# Nanobody Recognition of a TetR/AcrR Family Transcriptional Regulator

The target was a TetR/AcrR family transcriptional regulator.

Target sequence: MDRSTDHRSQPGARPGPSRRTDAERNRTRILDTARTVLEQDPDASMQSIAKLTGIGQGTLYRNFPNREALVLAVHRRDVQDLIDAAPRLAAGSPPLVALRRWLDELGSYGRIKHGLAGALNSTTRERLATEGYDPVVDAMGTLLRACQQAGEVRADVTADDLLLLVGFLWRISPDENFETRSSHLLDLVMDALRRPAT

Starting nanobody, numbered sequentially along the chain: QVQLQESGGGLVQPGGSLRLSCAASGFTFSDYGMSWVRQAPGEGREWVSRITAYSGYTYYADSVKGRFTIARDNVKNTLYLLMDSLKSDDTAVYYCARNPPFRIGFDSFDYWGQGTQVTVSS

Modelled complex:
């Protein structure tokens, strides 16, 4: 148990935790800062991200060998959070509320993905575009089907249809009007979903 | 090389408490959802609890809700299960399991620990 008392075991001669523990703290800080910086400036350099985190460039490159790796790690975290949000929202909200809140989170994801794609090489852009697609469609479908089973949404709409309908989330410029426009368009989509099938 | 090592099991009286730990190595722990799964004698495996990767949301089987608490420490790469108000029906081997990324279901696991025995008897 007592790994803090043996200098051969490492932590006693240096401030802070072990090297592996420090790496994990740095990884979390890097991803948090990178997400914020890249949201506002998709062309931000690795050097500028290191400066804003307060982390040396050497430590940054040990965690992420290049900008593409960092962008992809931010993306993977966002996709995983979005997938995990579907069962969370379904458990905590009525179906229609859960679907709308999940689409709001999808809009936040779409804003960042739109900004990141232009600054990537073709291989990384392809991975960004395809990795997570099927699970995101599955998550959307789970929420949509719950609404249909409750009779709150028309039965003739598939998850693929809905994904096409909300495609504007990654086509609208990520400027200061993005949230207002996205919210308005999502309101219109929700209204359309609630109409009886013809 | 992914490794998951459980500890903290033992013999406890009904109504008692235990804290299970799972030490993780060989992967970036904070990037993965983690679960506890148990197997009672002569029965199939039963999912007990899950904690998501980045946001840390928690989920529980109905049989343990309100009595068990899952937690993670991403600095120590350790998963916990705090078990209160234990019943004889909780007697099982408890496994730490890693959830594969990008899967919505709670029943998908790609790596397992060796398990730790929890026995609740008077």
């Amino acid at each position: 148990m007592d790994r803090s008392t043996d200098h051969r075991s490492q932590p006693g001669a240096r401030p802070g935790p072990s090297r592996r523990t420090d790496a994990e703290r740095n990884r979390t800080r890097i991803l948090d800062t990178a997400r914020t910086v890249l949201e506002q400036d998709p062309d931000a350099s690795m050097q500028s991200i290191a400066k804003l985190t307060g982390i040396g460039q050497g430590t940054l490159y040990r965690n992420f060998p290049n900008r593409e790796a960092l962008v992809l790690a931010v993306h993977r975290r966002d996709v995983q959070d979005l997938i995990d949000a579907a069962p969370r929202l379904a458990a905590g909200s009525p179906p229609l509320v859960a679907l709308r809140r999940w689409l709001d989170e999808l809009g936040s994801y779409g804003r960042i993905k739109h900004g990141l794609a232009g600054a990537l090489n073709s291989t990384t852009r392809e991975r960004l575009a395809t990795e997570g697609y099927d699970p995101v469609v599955d998550a959307m479908g789970t929420l949509l089907r719950a609404c249909q089973q409750a009779g709150e949404v028309r039965a003739d709409v598939t998850a693929d249809d809905l994904l096409l309908l909300v495609g504007f989330l990654w086509r609208i410029s990520p400027d200061e009007n993005f949230e207002t426009r996205s919210s308005h368009l999502l309101d219109l989509v929700m209204d359309a979903l609630r109409r009886p099938a013809t | 090389q992914v490794q998951l090592q459980e500890s903290g099991g033992g013999l406890v009286q009904p109504g008692g408490s235990l804290r299970l730990s799972c030490a993780a190595s060989g992967f970036t722990f904070s990037d993965y959802g983690m679960s506890w799964v148990r197997q009672a004698p002569g029965e199939g495996r039963e999912w007990v609890s899950r904690i998501t990767a980045y946001s840390g949301y928690t989920y529980y089987a109905d049989s343990v809700k309100g009595r068990f608490t899952i937690a993670r420490d991403n600095v120590k790469n350790t998963l916990y299960l705090l078990m209160d108000s234990l019943k004889s029906d909780d007697t099982a081997v408890y496994y730490c399991a890693r959830n594969p990324p990008f899967r919505i279901g709670f029943d998908s696991f790609d790596y397992w620990g060796q398990g730790t025995q929890v026995t609740v008897s008077s």

Nothing was measured in the laboratory; all structures and effects on binding are a model's predictions.

## 1. Tyr54Arg

Tyr54, in the binder's CDR2, lay against target Arg77, Gln80 and Asp81. Predicted binding after Tyr54Arg was worse than that of the starting design, which remained the current lead. The mutant could not be placed reliably on the target. Arginine probably sacrificed the ring's packing while bringing a positive charge close to Arg77.

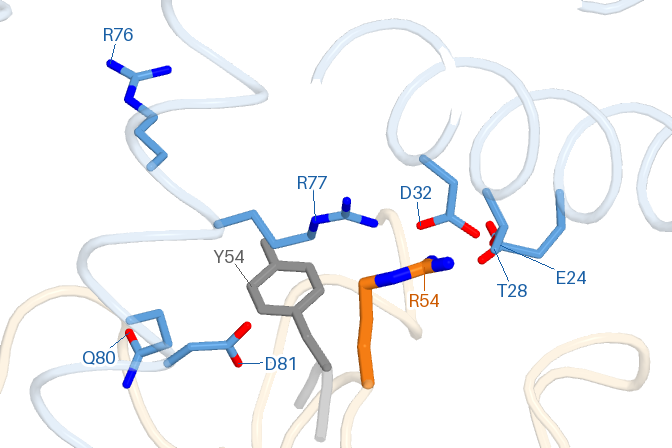
Tyr54Arg overlaid on the earlier pose, with the old side chain gray, the new one orange and target residues, including Arg77, Gln80 and Asp81, blue. These views use one predicted model apiece and draw its polar contacts as dashes; the text counts only contacts that most of the models share.

## 2. Arg50Leu

Binder Arg50, also in CDR2, formed a salt bridge with target Asp84. The Arg50Leu mutant was expected to bind more weakly than the current lead and was set aside. No dependable binding geometry emerged. Leucine is shorter and uncharged, so the likely cost was leaving the aspartate without its partner.

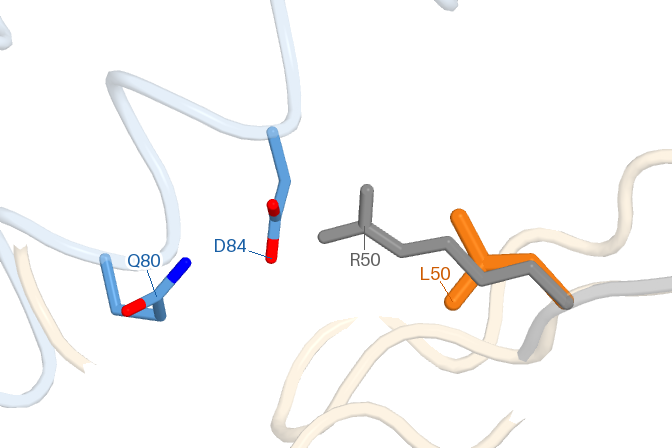
Arg50Leu overlaid on the earlier pose, beside target Gln80 and Asp84.

## 3. Pro101Asn

Pro101, in the binder's CDR3, only grazed target Gln80. Placed in the current lead, Pro101Asn shifted predicted binding unfavorably and was dropped. The mutant's placement was uncertain, and so faint an original contact does not explain the result. Proline restricts the backbone and may have held the loop in a useful shape.

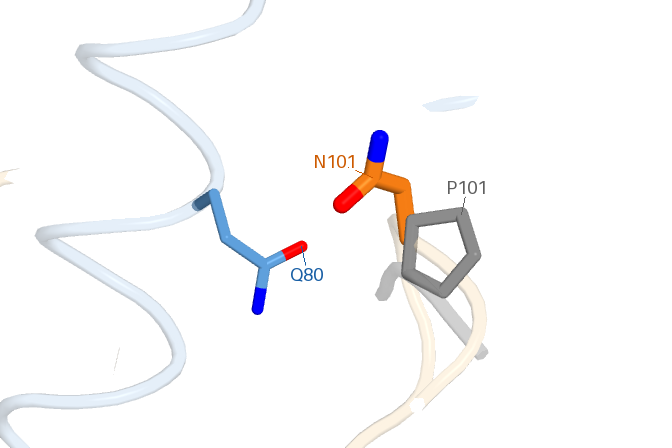
Pro101Asn beside target Gln80.

## 4. Tyr59Phe

Binder Tyr59, in CDR2, hydrogen-bonded to the backbone of target Asp84 and leaned on Arg88. With Tyr59Phe, the modelled interaction benefited greatly, and this mutant became the current lead.

Phe59 rested against target Pro87 and Arg88, while binder Ile104 lost its contact with Pro87. Removing the hydroxyl may have let the ring settle against the nonpolar proline. A hydrogen bond at an interface replaces bonds to water, so giving one up can cost less than better packing returns.

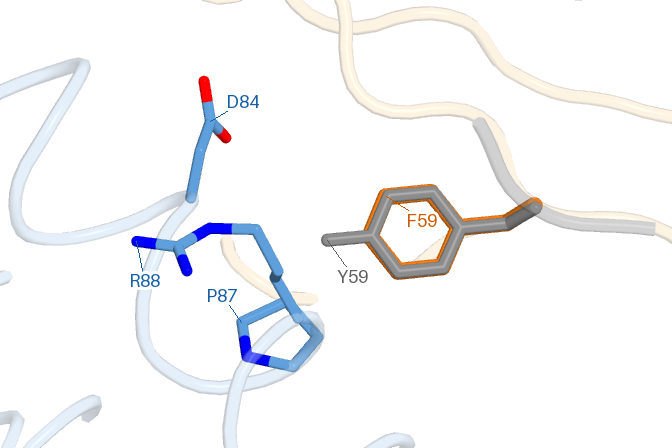
Tyr59Phe with target Asp84, Pro87 and Arg88.

## 5. Asp31Lys

Asp31, in the binder's CDR1, made a salt bridge with target Arg27. Asp31Lys sharply reduced computed target engagement relative to the current lead and was not kept. The model found no convincing arrangement for the complex. Reversing the charge presumably turned an attraction to Arg27 into a repulsion.

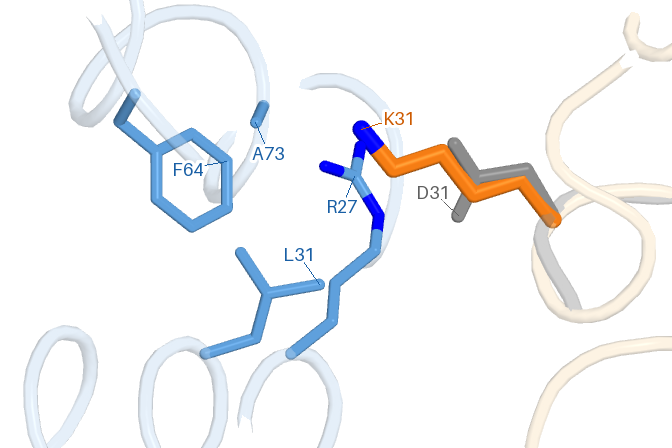
Asp31Lys overlaid on the earlier pose, near target Arg27 and Leu31.

## 6. Ile104Asn

In the current lead, Ile104 of CDR3 sat against target Asp138 and Ala139. The Ile104Asn swap was predicted to hurt binding, so isoleucine stayed. Asn104 made only a glancing contact with target Ile83. Although similar in size, the polar amide was probably a poor substitute for a hydrocarbon beside the methyl group of Ala139.

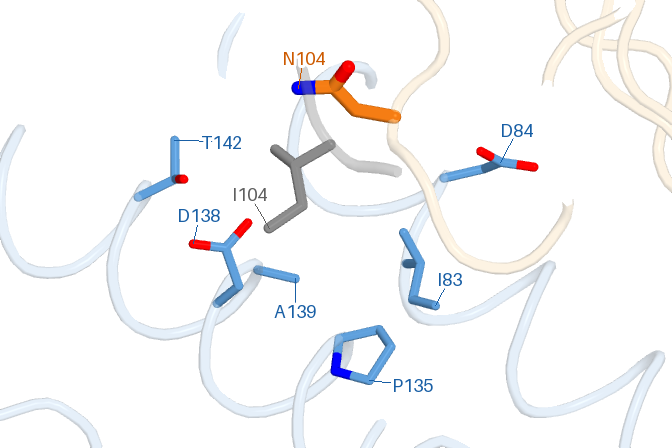
Ile104Asn among target residues including Ile83, Asp138 and Ala139.

## 7. Phe106Tyr

Binder Phe106, in CDR3, rested on target Pro87. Modelled binding after Phe106Tyr fell below that of the current lead, and the swap was discarded. Tyr106 scarcely reached Pro87, and binder framework residue Val75 lost its contact with target Arg25. The added hydroxyl, needing both room and a polar partner, may have displaced the ring and nudged the binder.

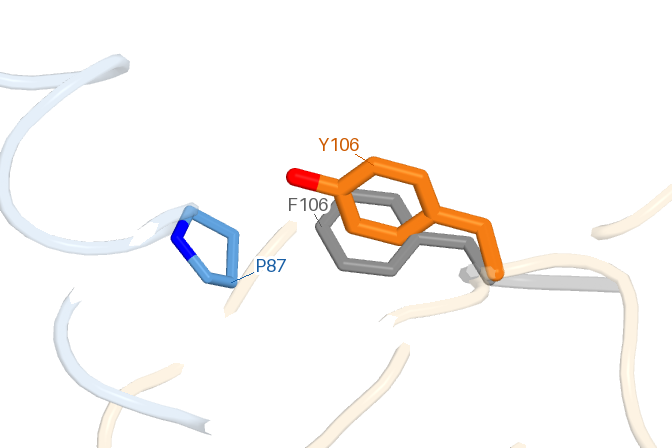
Phe106Tyr beside target Pro87.

## 8. Phe102Gly

Phe102, in the binder's CDR3, nestled among target Arg76, Val79, Gln80, Ile83 and Pro135, and made a backbone hydrogen bond to Gln80. The Phe102Gly mutant was expected to bind far more weakly than the current lead and was rejected. Its position on the target was unresolved. Glycine probably left this largely nonpolar patch uncovered, and it may also have loosened the loop.

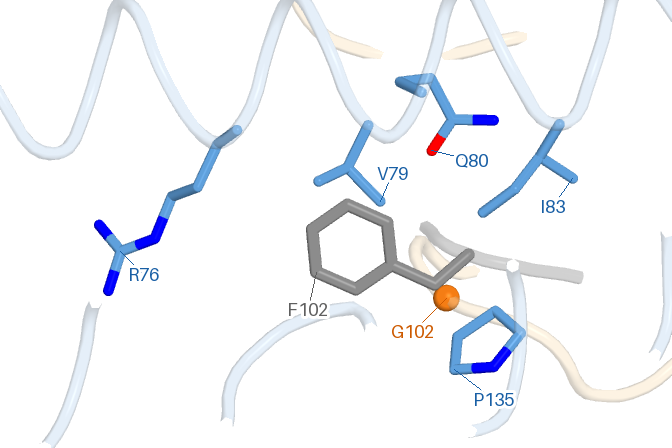
Phe102Gly overlaid on the earlier pose, with target Arg76, Val79, Gln80, Ile83 and Pro135.

## 9. Phe59Thr

The binder's Phe59 lay across target Pro87 and Arg88. Introduced into the current lead, Phe59Thr shifted predicted binding strongly for the worse, so phenylalanine was retained. No trustworthy contacts could be assigned. Threonine was probably too short and polar to cover the same surface, which suggests that the earlier gain depended on keeping a large nonpolar side chain.

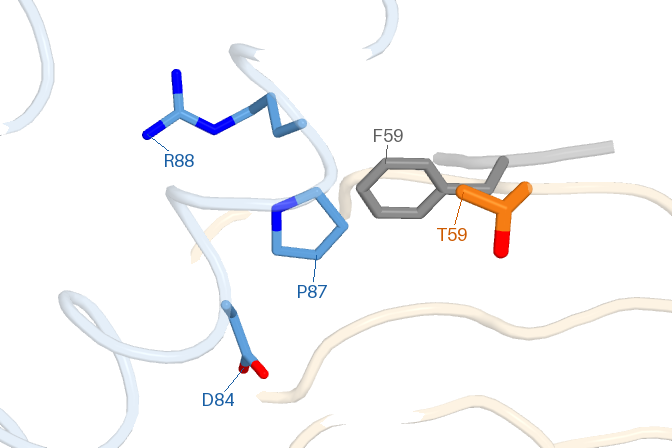
Phe59Thr with target Asp84, Pro87 and Arg88.

## 10. Tyr57Gln

Binder Tyr57, in CDR2, pressed against target Arg88. With Tyr57Gln, the computed interaction suffered badly, and the current lead stood. The model did not settle on a reliable complex. Glutamine can form hydrogen bonds, but it lacks the broad aromatic face that likely suited the arginine side chain.

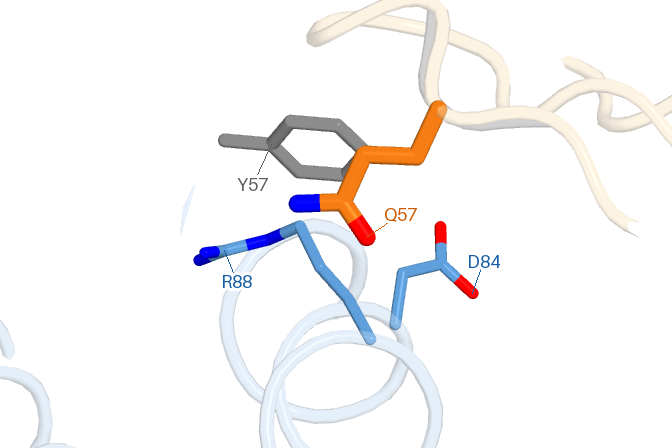
Tyr57Gln overlaid on the earlier pose, near target Asp84 and Arg88.

## 11. Asp31Asn

Binder Asp31, the salt-bridge partner of target Arg27, was swapped for its neutral amide. Predicted target engagement with Asp31Asn was much reduced relative to the current lead, and aspartate was kept. The nanobody adopted a different pose, in which Asn31 had no lasting contact with the target. Since asparagine preserves the approximate shape, this result and the lysine mutant both pointed to a need for negative charge.

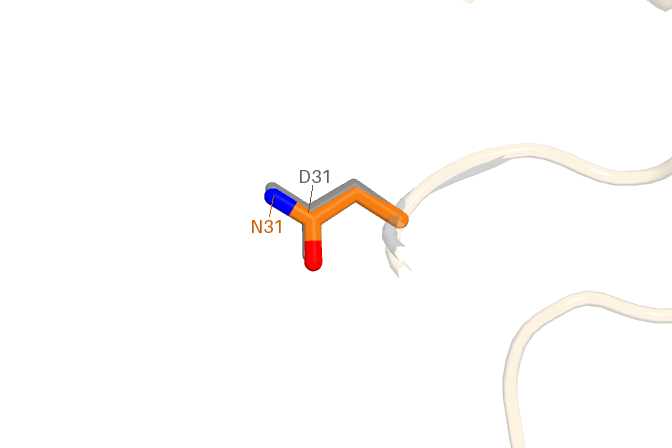
Asp31Asn with the old binder overlaid on the new pose and no target residue near enough to draw.

## 12. Phe106Val

Binder Phe106, which touched target Pro87, was exchanged for a smaller nonpolar residue. The Phe106Val swap was roughly neutral for predicted binding, and the current lead was left unchanged.

Val106 made no persistent target contact. Elsewhere, binder Ser55 gained a backbone hydrogen bond to target Asp81, and binder Tyr57 gained packing against target Asp84 and Ala85. These gains may have offset the loss, or the ring may have contributed little. Either way, the position seemed to tolerate shrinking better than an added hydroxyl.

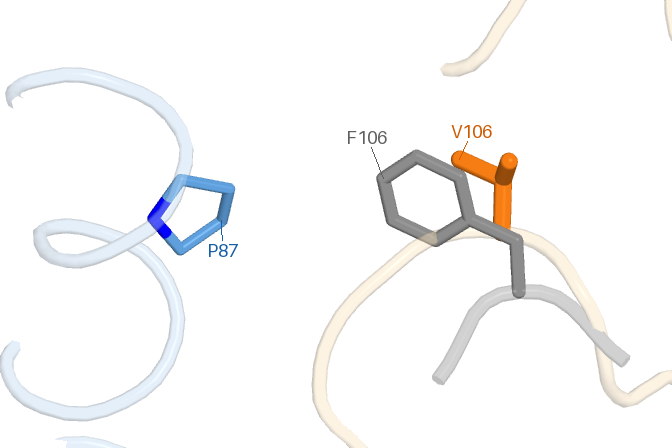
Phe106Val beside target Pro87.

## 13. Ser30Tyr

In the current lead, Ser30 of CDR1 only brushed target Glu24 and Arg27. Predicted binding after Ser30Tyr was better, and this mutant, still carrying Tyr59Phe, became the current lead.

Tyr30 lay against target Thr28 and hydrogen-bonded to target Arg77. Other binder residues also gained contacts: Ser55 made a backbone hydrogen bond to target Asp81, Tyr57 met target Asp84, and framework Asn77 hydrogen-bonded to target Glu24. Tyrosine probably spanned a gap that serine could not, and may thereby have steadied the wider interface.

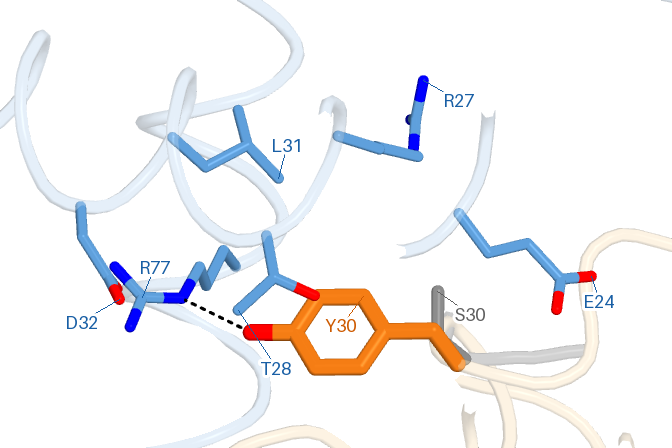
Ser30Tyr among target residues including Glu24, Arg27, Thr28 and Arg77.

## 14. Tyr54Lys

Binder Tyr54 now rested against target Arg77 and Gln80. The Tyr54Lys mutant was expected to bind much more weakly than the current lead and was not carried forward. It yielded no well-defined complex. As with arginine, a flexible cation seemed ill suited beside Arg77, although neither swap separated the effect of adding charge from that of losing the ring.

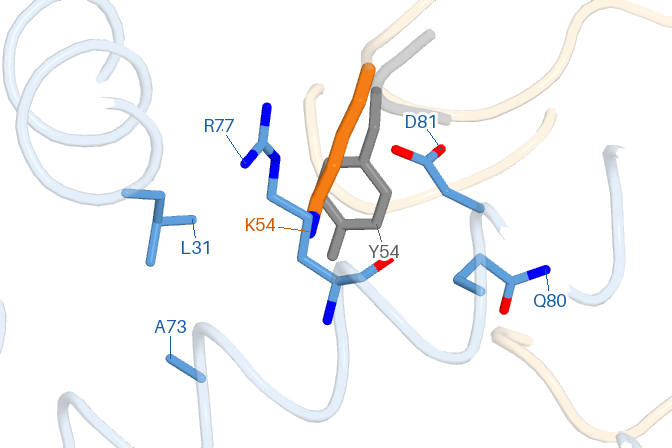
Tyr54Lys overlaid on the earlier pose, near target Arg77, Gln80 and Asp81.

## 15. Tyr57Thr

Binder Tyr57 now contacted target Asp84, Ala85 and Arg88, with a hydrogen bond to the arginine. Placed in the current lead, Tyr57Thr caused a large unfavorable shift in modelled binding and was dropped.

Thr57 kept only the packing against Arg88, and binder Ser55 lost its hydrogen bonds to target Asp81. Together with the glutamine mutant, this suggested that a polar group could not replace the reach and surface of the ring, which may also have braced CDR2.

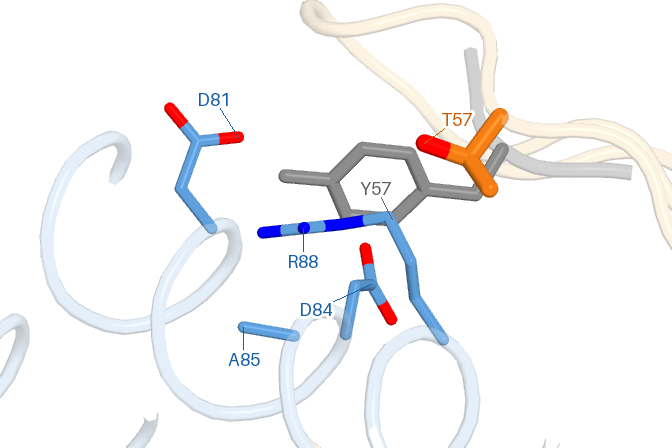
Tyr57Thr with target Asp81, Asp84, Ala85 and Arg88.

## The resulting design and the target's preferences

The best design carried Tyr59Phe and Ser30Tyr. It was predicted to bind far better than the starting nanobody, and its interface was modelled with confidence.

Final sequence: QVQLQESGGGLVQPGGSLRLSCAASGFTFYDYGMSWVRQAPGEGREWVSRITAYSGYTFYADSVKGRFTIARDNVKNTLYLLMDSLKSDDTAVYYCARNPPFRIGFDSFDYWGQGTQVTVSS

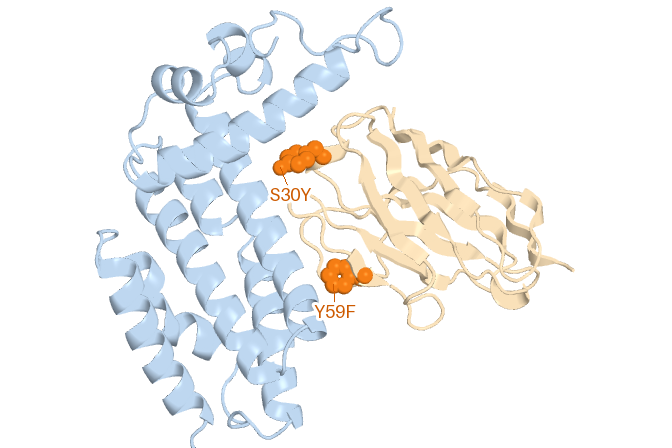
The whole final complex, with the target pale blue, the binder pale orange and the side chains from Ser30Tyr and Tyr59Phe as orange spheres.

The predictions favored a binder that laid aromatic side chains across the target's helices: Phe102 on the patch around Val79, Ile83 and Pro135, Phe59 on Pro87 and Arg88, Tyr57 along Asp84, Ala85 and Arg88, Tyr54 against Arg77 and Gln80, and Tyr30 reaching Thr28 and Arg77. They also favored complementary charges, with binder Asp31 facing target Arg27 and binder Arg50 facing target Asp84. In CDR3, they preferred proline at 101 and nonpolar isoleucine at 104, while position 106 accepted phenylalanine or valine.

The binder swaps to avoid, by the same predictions, were those that neutralized or reversed a salt-bridge charge, put a cation at 54, removed the ring at 57, 59 or 102, or introduced asparagine at 101 or 104. The choice between the two similar rings depended on the site: tyrosine served well at 30 and 57, where it found hydrogen-bond partners, whereas phenylalanine was favored over it at 106 and, despite the loss of a hydrogen bond, at 59.